User: A target aspartate, cradled by the tip of a nanobody's CDR3, marks this site on the Methanobrevibacter viral late gene transcription factor 3 zinc ribbon domain-containing protein.

Target: MNELMCEMCGSNMLTREGGFYVCQACGTKFPANDSPSGGNQQNNDDGSSSELDNLYELARRANENGDSDFAYKYYSEILIKNPNDWEAQFYAGFFRAYSYDFLDERGIDEFYSSIASAVSIVESLDDVEEKKEAIGIFTDETLGLVENYYTSYSEELEYEGPDGEYYAWYINVLLELSYLLNNYGDLVENVTDDSYNDSVDAWIYSIDIHTPLYKHIGFFDMGEHDKYIDTYVEKIHQYNPDYVKPRPKKIFGII

Starting nanobody: ELQLVESGGGLVQAGGSLTVSCAASGFKFSRASMGWSRQAPGKERELVAGITRQGKKYYADTVKGRFTISRDNAKNTLYLQMNSLKPEDTAMYYCARSQGLFARDLDYYDYWGQGTQVTVSG

How should I read the trials?

Advisor: All structures and binding effects here are computed predictions, not laboratory measurements. Each trial modifies the incumbent, the best design so far. Numbering is sequential along each chain, and residues above 122 are always the target's.

User: Would R31Y in CDR1 mature affinity?

Advisor: No, predicted affinity erodes sharply. Binder Arg31 forms salt bridges with target Asp140, Asp198 and Asp201. Tyrosine yields no reliable pose, probably because this acidic cluster needs a positive partner.

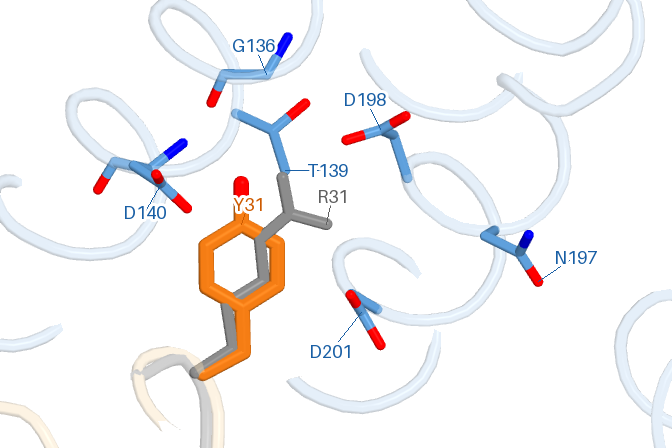
R31Y is overlaid on the earlier pose, old side chain gray and new orange, with target Asp140, Asp198 and Asp201 in blue. Only one of the repeated predictions is pictured each time, with dashes for its possible hydrogen bonds; some don't hold up in repeat predictions, and the text doesn't count them.

User: What is your verdict on R104F in CDR3?

Advisor: Favourable; predicted binding rises, making this the incumbent. The binder trades a salt bridge to target Glu158 for packing against Lys250 and Ile251, loop residues whose hydrocarbon portions plausibly suit a nonpolar ring.

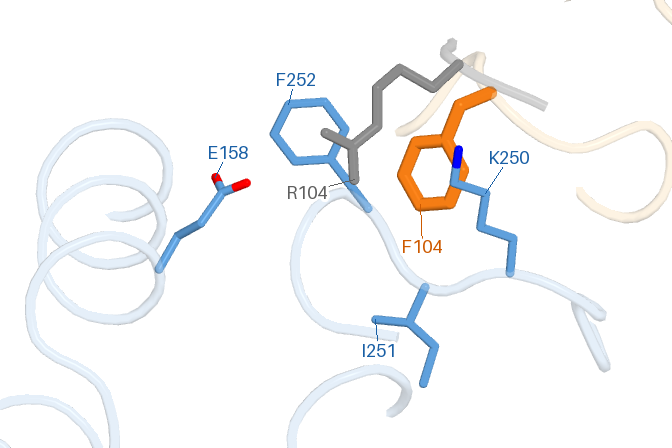
R104F appears with target Glu158, Lys250 and Ile251.

User: Should L101H in CDR3 raise or lower binding?

Advisor: Neither, in the prediction, so leucine stays. Histidine gives up packing against target Glu147 and Tyr150 but reaches Leu143 and hydrogen-bonds to Asp201, apparently an even exchange.

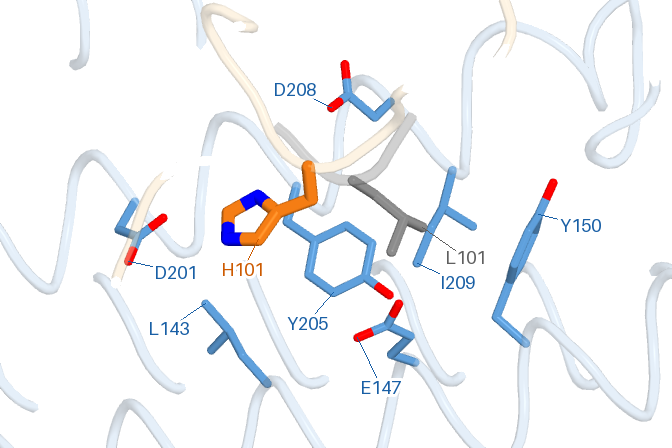
L101H appears with target Leu143, Glu147, Tyr150 and Asp201.

User: Is the CDR3 variant with F104Y, D105Y and D107N tighter or looser?

Advisor: Far looser, as modelled. Binder positions 104 and 105 release the target loop from Pro248 to Ile251, although Asn107 keeps a hydrogen bond to Arg247's backbone. No single replacement can be blamed.

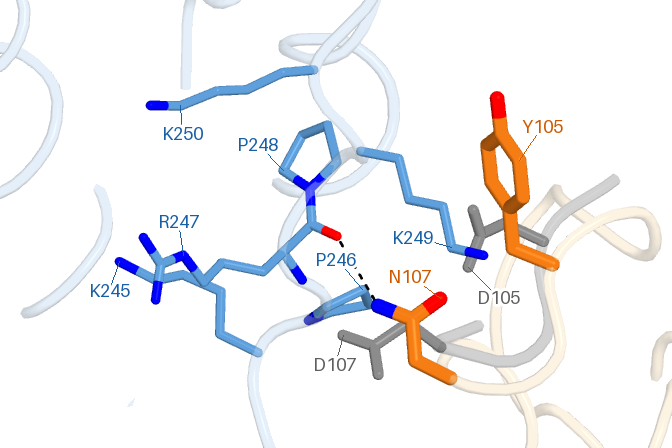
D107N and D105Y appear with target Arg247, Pro248 and Lys249.

User: Does L101K count as affinity-maturing?

Advisor: No, predicted affinity falls steeply. Binder Leu101 rests against target Glu147, Tyr150 and Tyr205, whereas the lysine variant finds no convincing placement. Burying a charge beside those rings may be costly despite nearby acids.

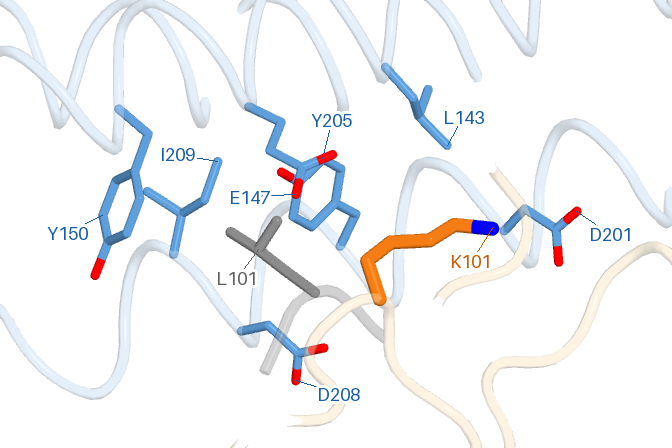
L101K appears with target Glu147, Tyr150 and Tyr205.

User: How would you judge D107F in CDR3?

Advisor: Unfavourable; computed binding drops. Phenylalanine reaches target Val244 but loses aspartate's contact with Pro246 and hydrogen bond to Arg247's backbone, which seem worth more.

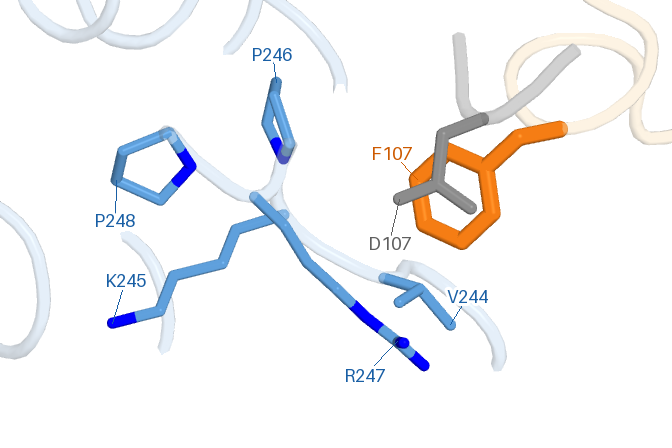
D107F appears with target Val244, Pro246 and Arg247.

User: Which way should Q99I in CDR3 move binding?

Advisor: Far down, the prediction says. Both side chains touch target Ile204, so the local contacts do not explain it. Elsewhere, binder Phe102 loses target Pro212, and binder Phe104 loses Lys250.

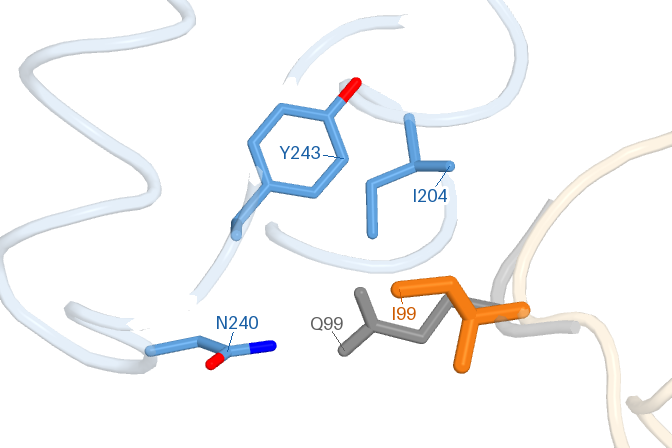
Q99I appears with target Ile204, Asn240 and Tyr243.

User: Do K56H in CDR2, L101R and F102L together tighten or loosen binding?

Advisor: They are predicted to loosen it greatly, leaving no dependable pose. Binder Lys56 has no stable contact to lose, while Leu101 and Phe102 both meet target Tyr150. Disturbing that hydrophobic tip is a plausible but unisolated cause.

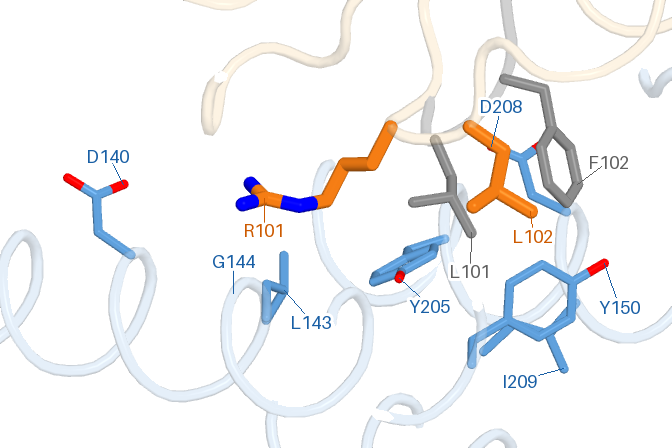
L101R and F102L appear with target Tyr150, Tyr205 and Asp208.

User: Would R53F and Q54D in CDR2, plus F102N, mature affinity?

Advisor: No, expected affinity erodes. Binder Phe53 gains helix packing but forfeits the salt bridge to target Glu147, while Asp54 puts a like charge beside that glutamate. Asn102 loses the ring's contacts with Tyr150 and Pro212. Any of these could contribute.

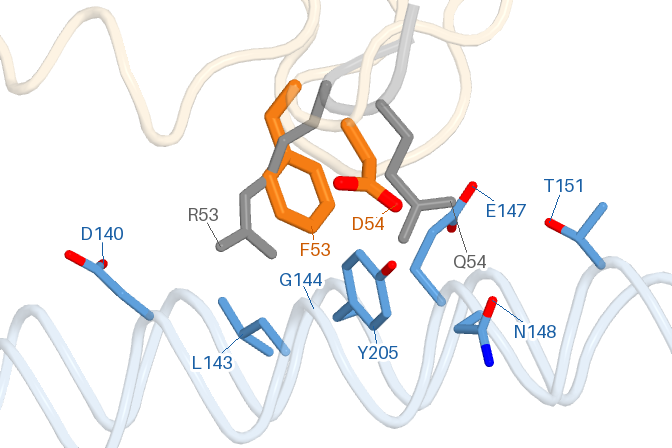
R53F and Q54D appear with target Leu143, Gly144 and Glu147.

User: What verdict do R31Y, F102H and Y108A get?

Advisor: Strongly unfavourable for predicted binding, with no trustworthy pose. The binder loses Arg31's salt bridges and alters two CDR3 aromatics that touch target Asp208. R31Y alone is damaging in the starting design, so it may suffice here.

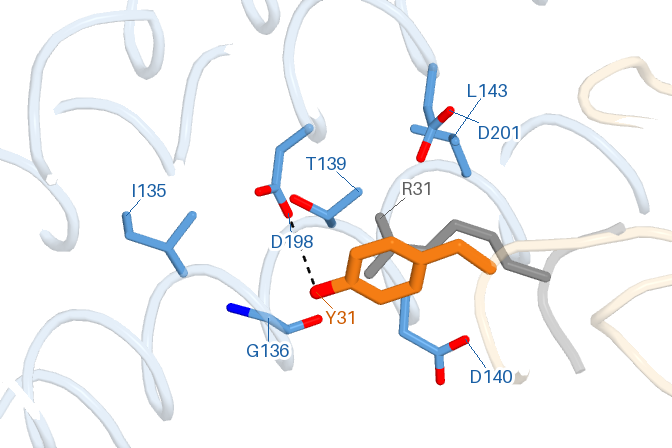
R31Y appears with target Asp140, Asp198 and Asp201.

User: Would you expect G100R in CDR3 to raise or lower binding?

Advisor: Lower it greatly, by prediction. Binder Gly100 only grazes target Ile204, Tyr205 and Asp208. Arginine adds a salt bridge to Asp208 and reaches Val244 and Pro246, yet binder Arg31 and Phe104 lose packing. Its bulk may unseat the wider interface.

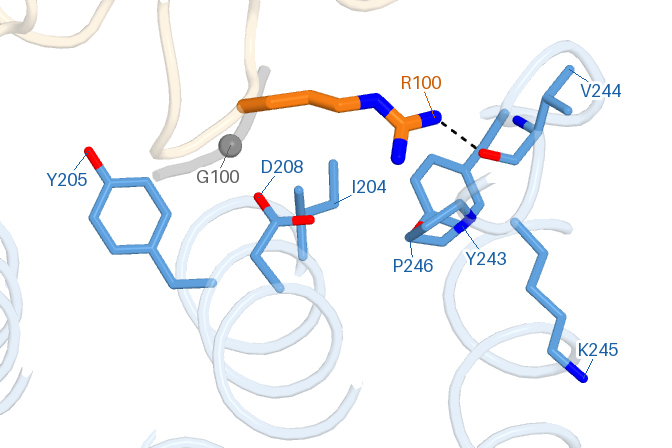
G100R appears with target Asp208, Val244 and Pro246.

User: Is the variant with Q54E, F104V and Y108N tighter or looser?

Advisor: Looser, as computed. Binder Glu54 sits near target Glu147, probably repelling it, while the smaller Val104 and Asn108 lose the aromatics' hold on the target loop. Their separate costs are unresolved.

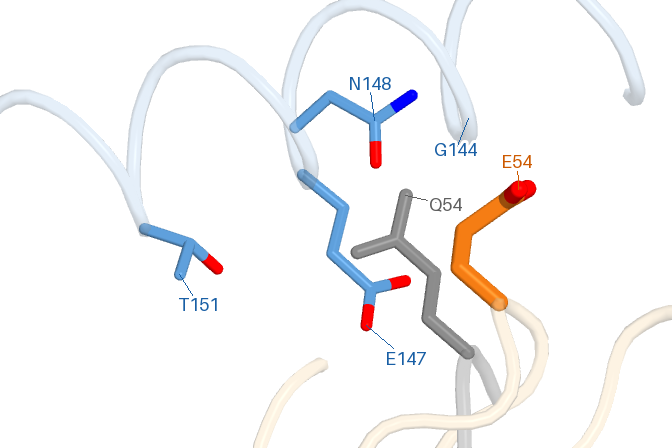
Q54E appears with target Gly144 and Glu147.

User: Is Y108K an affinity-maturing replacement?

Advisor: No, modelled affinity declines. Lysine forms a salt bridge with target Asp208 but abandons Pro246 and Pro248. Aromatic rings pack well against prolines, which may outweigh the new charge pair.

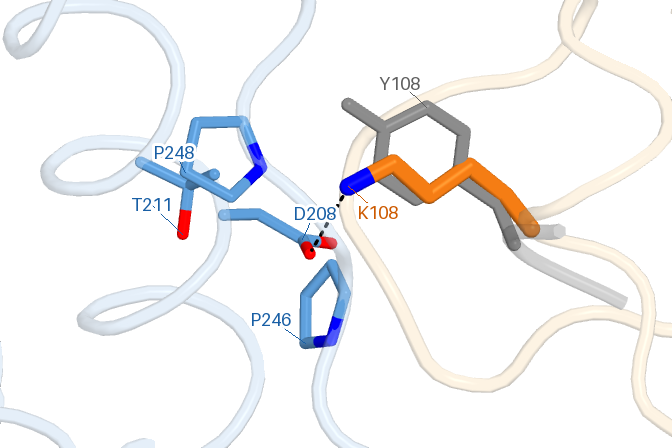
Y108K appears with target Asp208, Pro246 and Pro248.

User: How do you rate K28T in CDR1 with Q54F and G100S?

Advisor: Favourably; predicted binding goes up, and all three join R104F in the incumbent. Binder Phe54 spreads beyond glutamine's partners, target Gly144 and Glu147, onto Asp140, Leu143 and Tyr205. Ser100 hydrogen-bonds to Asp208 with little added bulk, while Thr28 drops lysine's salt bridge to Asp140. The credit cannot be divided.

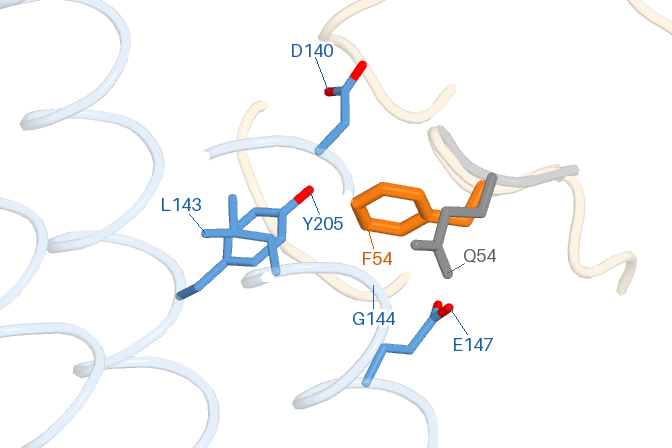
Q54F appears with target Leu143, Gly144 and Glu147, the old binder overlaid on the new pose.

User: Should S100M, L101D and F102R raise or lower binding?

Advisor: A large drop is predicted, with no credible pose. Together they remove serine's hydrogen bond to target Asp208 and substitute charges for the nonpolar groups against Tyr150, Tyr205 and Ile209, probably a poor match for that surface.

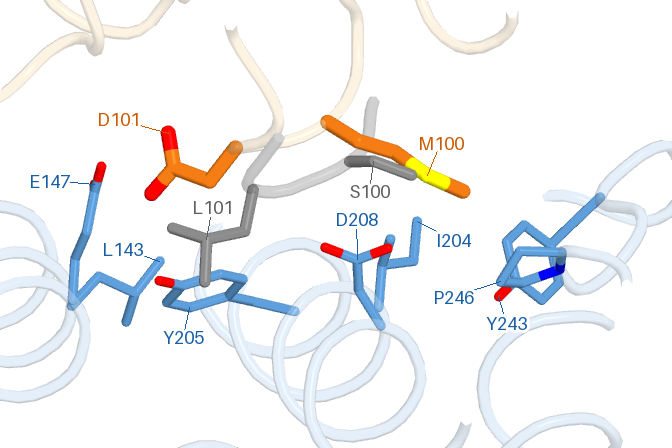
L101D and S100M appear with target Glu147, Tyr205 and Asp208.

User: Does L101F make a tighter or looser binder?

Advisor: Looser, in the prediction. The ring leaves target Glu147 and Ile209 for Leu143, Asp201 and Ile204, while binder Phe104 loses Lys250 and Phe252. The larger side chain may shift CDR3.

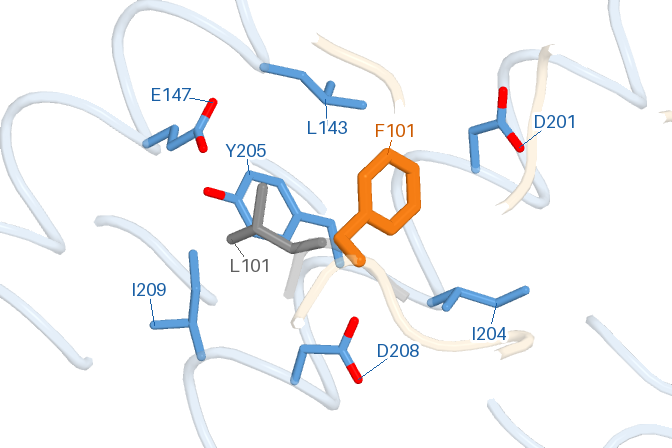
L101F appears with target Leu143, Asp201 and Ile204.

User: Would L101H mature the present incumbent's affinity?

Advisor: Yes, predicted affinity improves, and the replacement is kept. Histidine turns leucine's packing against target Glu147 into a hydrogen bond, retaining the Tyr205 contact and the backbone bond to Asp208. In its earlier, neutral trial it bonds to Asp201 instead, so the intervening replacements probably change its fit.

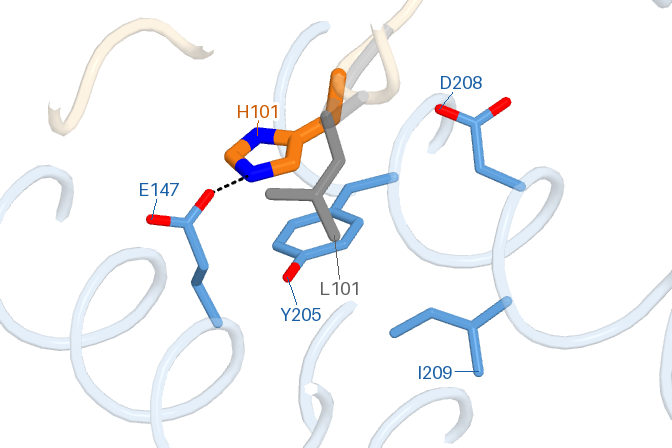
L101H appears with target Glu147, Tyr205 and Asp208.

User: Which design is best overall?

Advisor: The one carrying K28T, Q54F, G100S, L101H and R104F, which has a confidently modelled interface and far better predicted binding than the start.

Its sequence: ELQLVESGGGLVQAGGSLTVSCAASGFTFSRASMGWSRQAPGKERELVAGITRFGKKYYADTVKGRFTISRDNAKNTLYLQMNSLKPEDTAMYYCARSQSHFAFDLDYYDYWGQGTQVTVSG

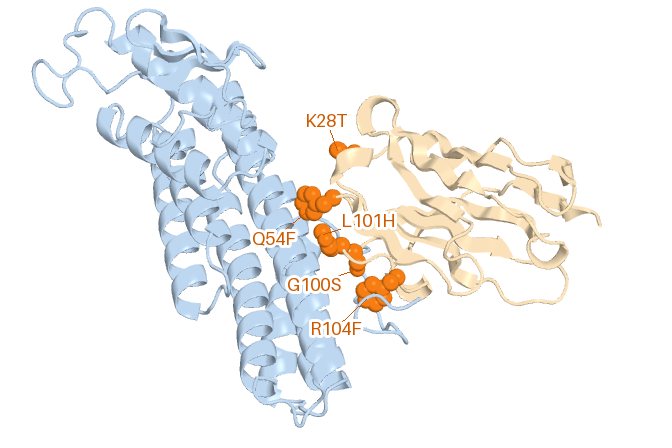
The final complex shows the target in pale blue and the binder in pale orange, with side chains that differ from the start as orange spheres.

User: What does this target want from a binder?

Advisor: Along the target's acidic helices, the predictions favour binder Arg31 and Arg53 for salt bridges, with Phe54 lying over target Leu143 and Gly144. In CDR3 they favour Gln99, a small residue such as Ser100 beside target Asp208, His101 where it can bond to Glu147, and Phe102 against Tyr150. Along the target loop, they favour binder Phe104 and Tyr108 for packing, with Asp105 and Asp107 hydrogen-bonding to the backbone.

They disfavour tyrosine at binder position 31, isoleucine at 99, long side chains at 100, charge or phenylalanine at 101, and giving up the loop contacts. Acids at 54 also look unhelpful, though they appear only in combinations. An added salt bridge does not reliably repay lost packing.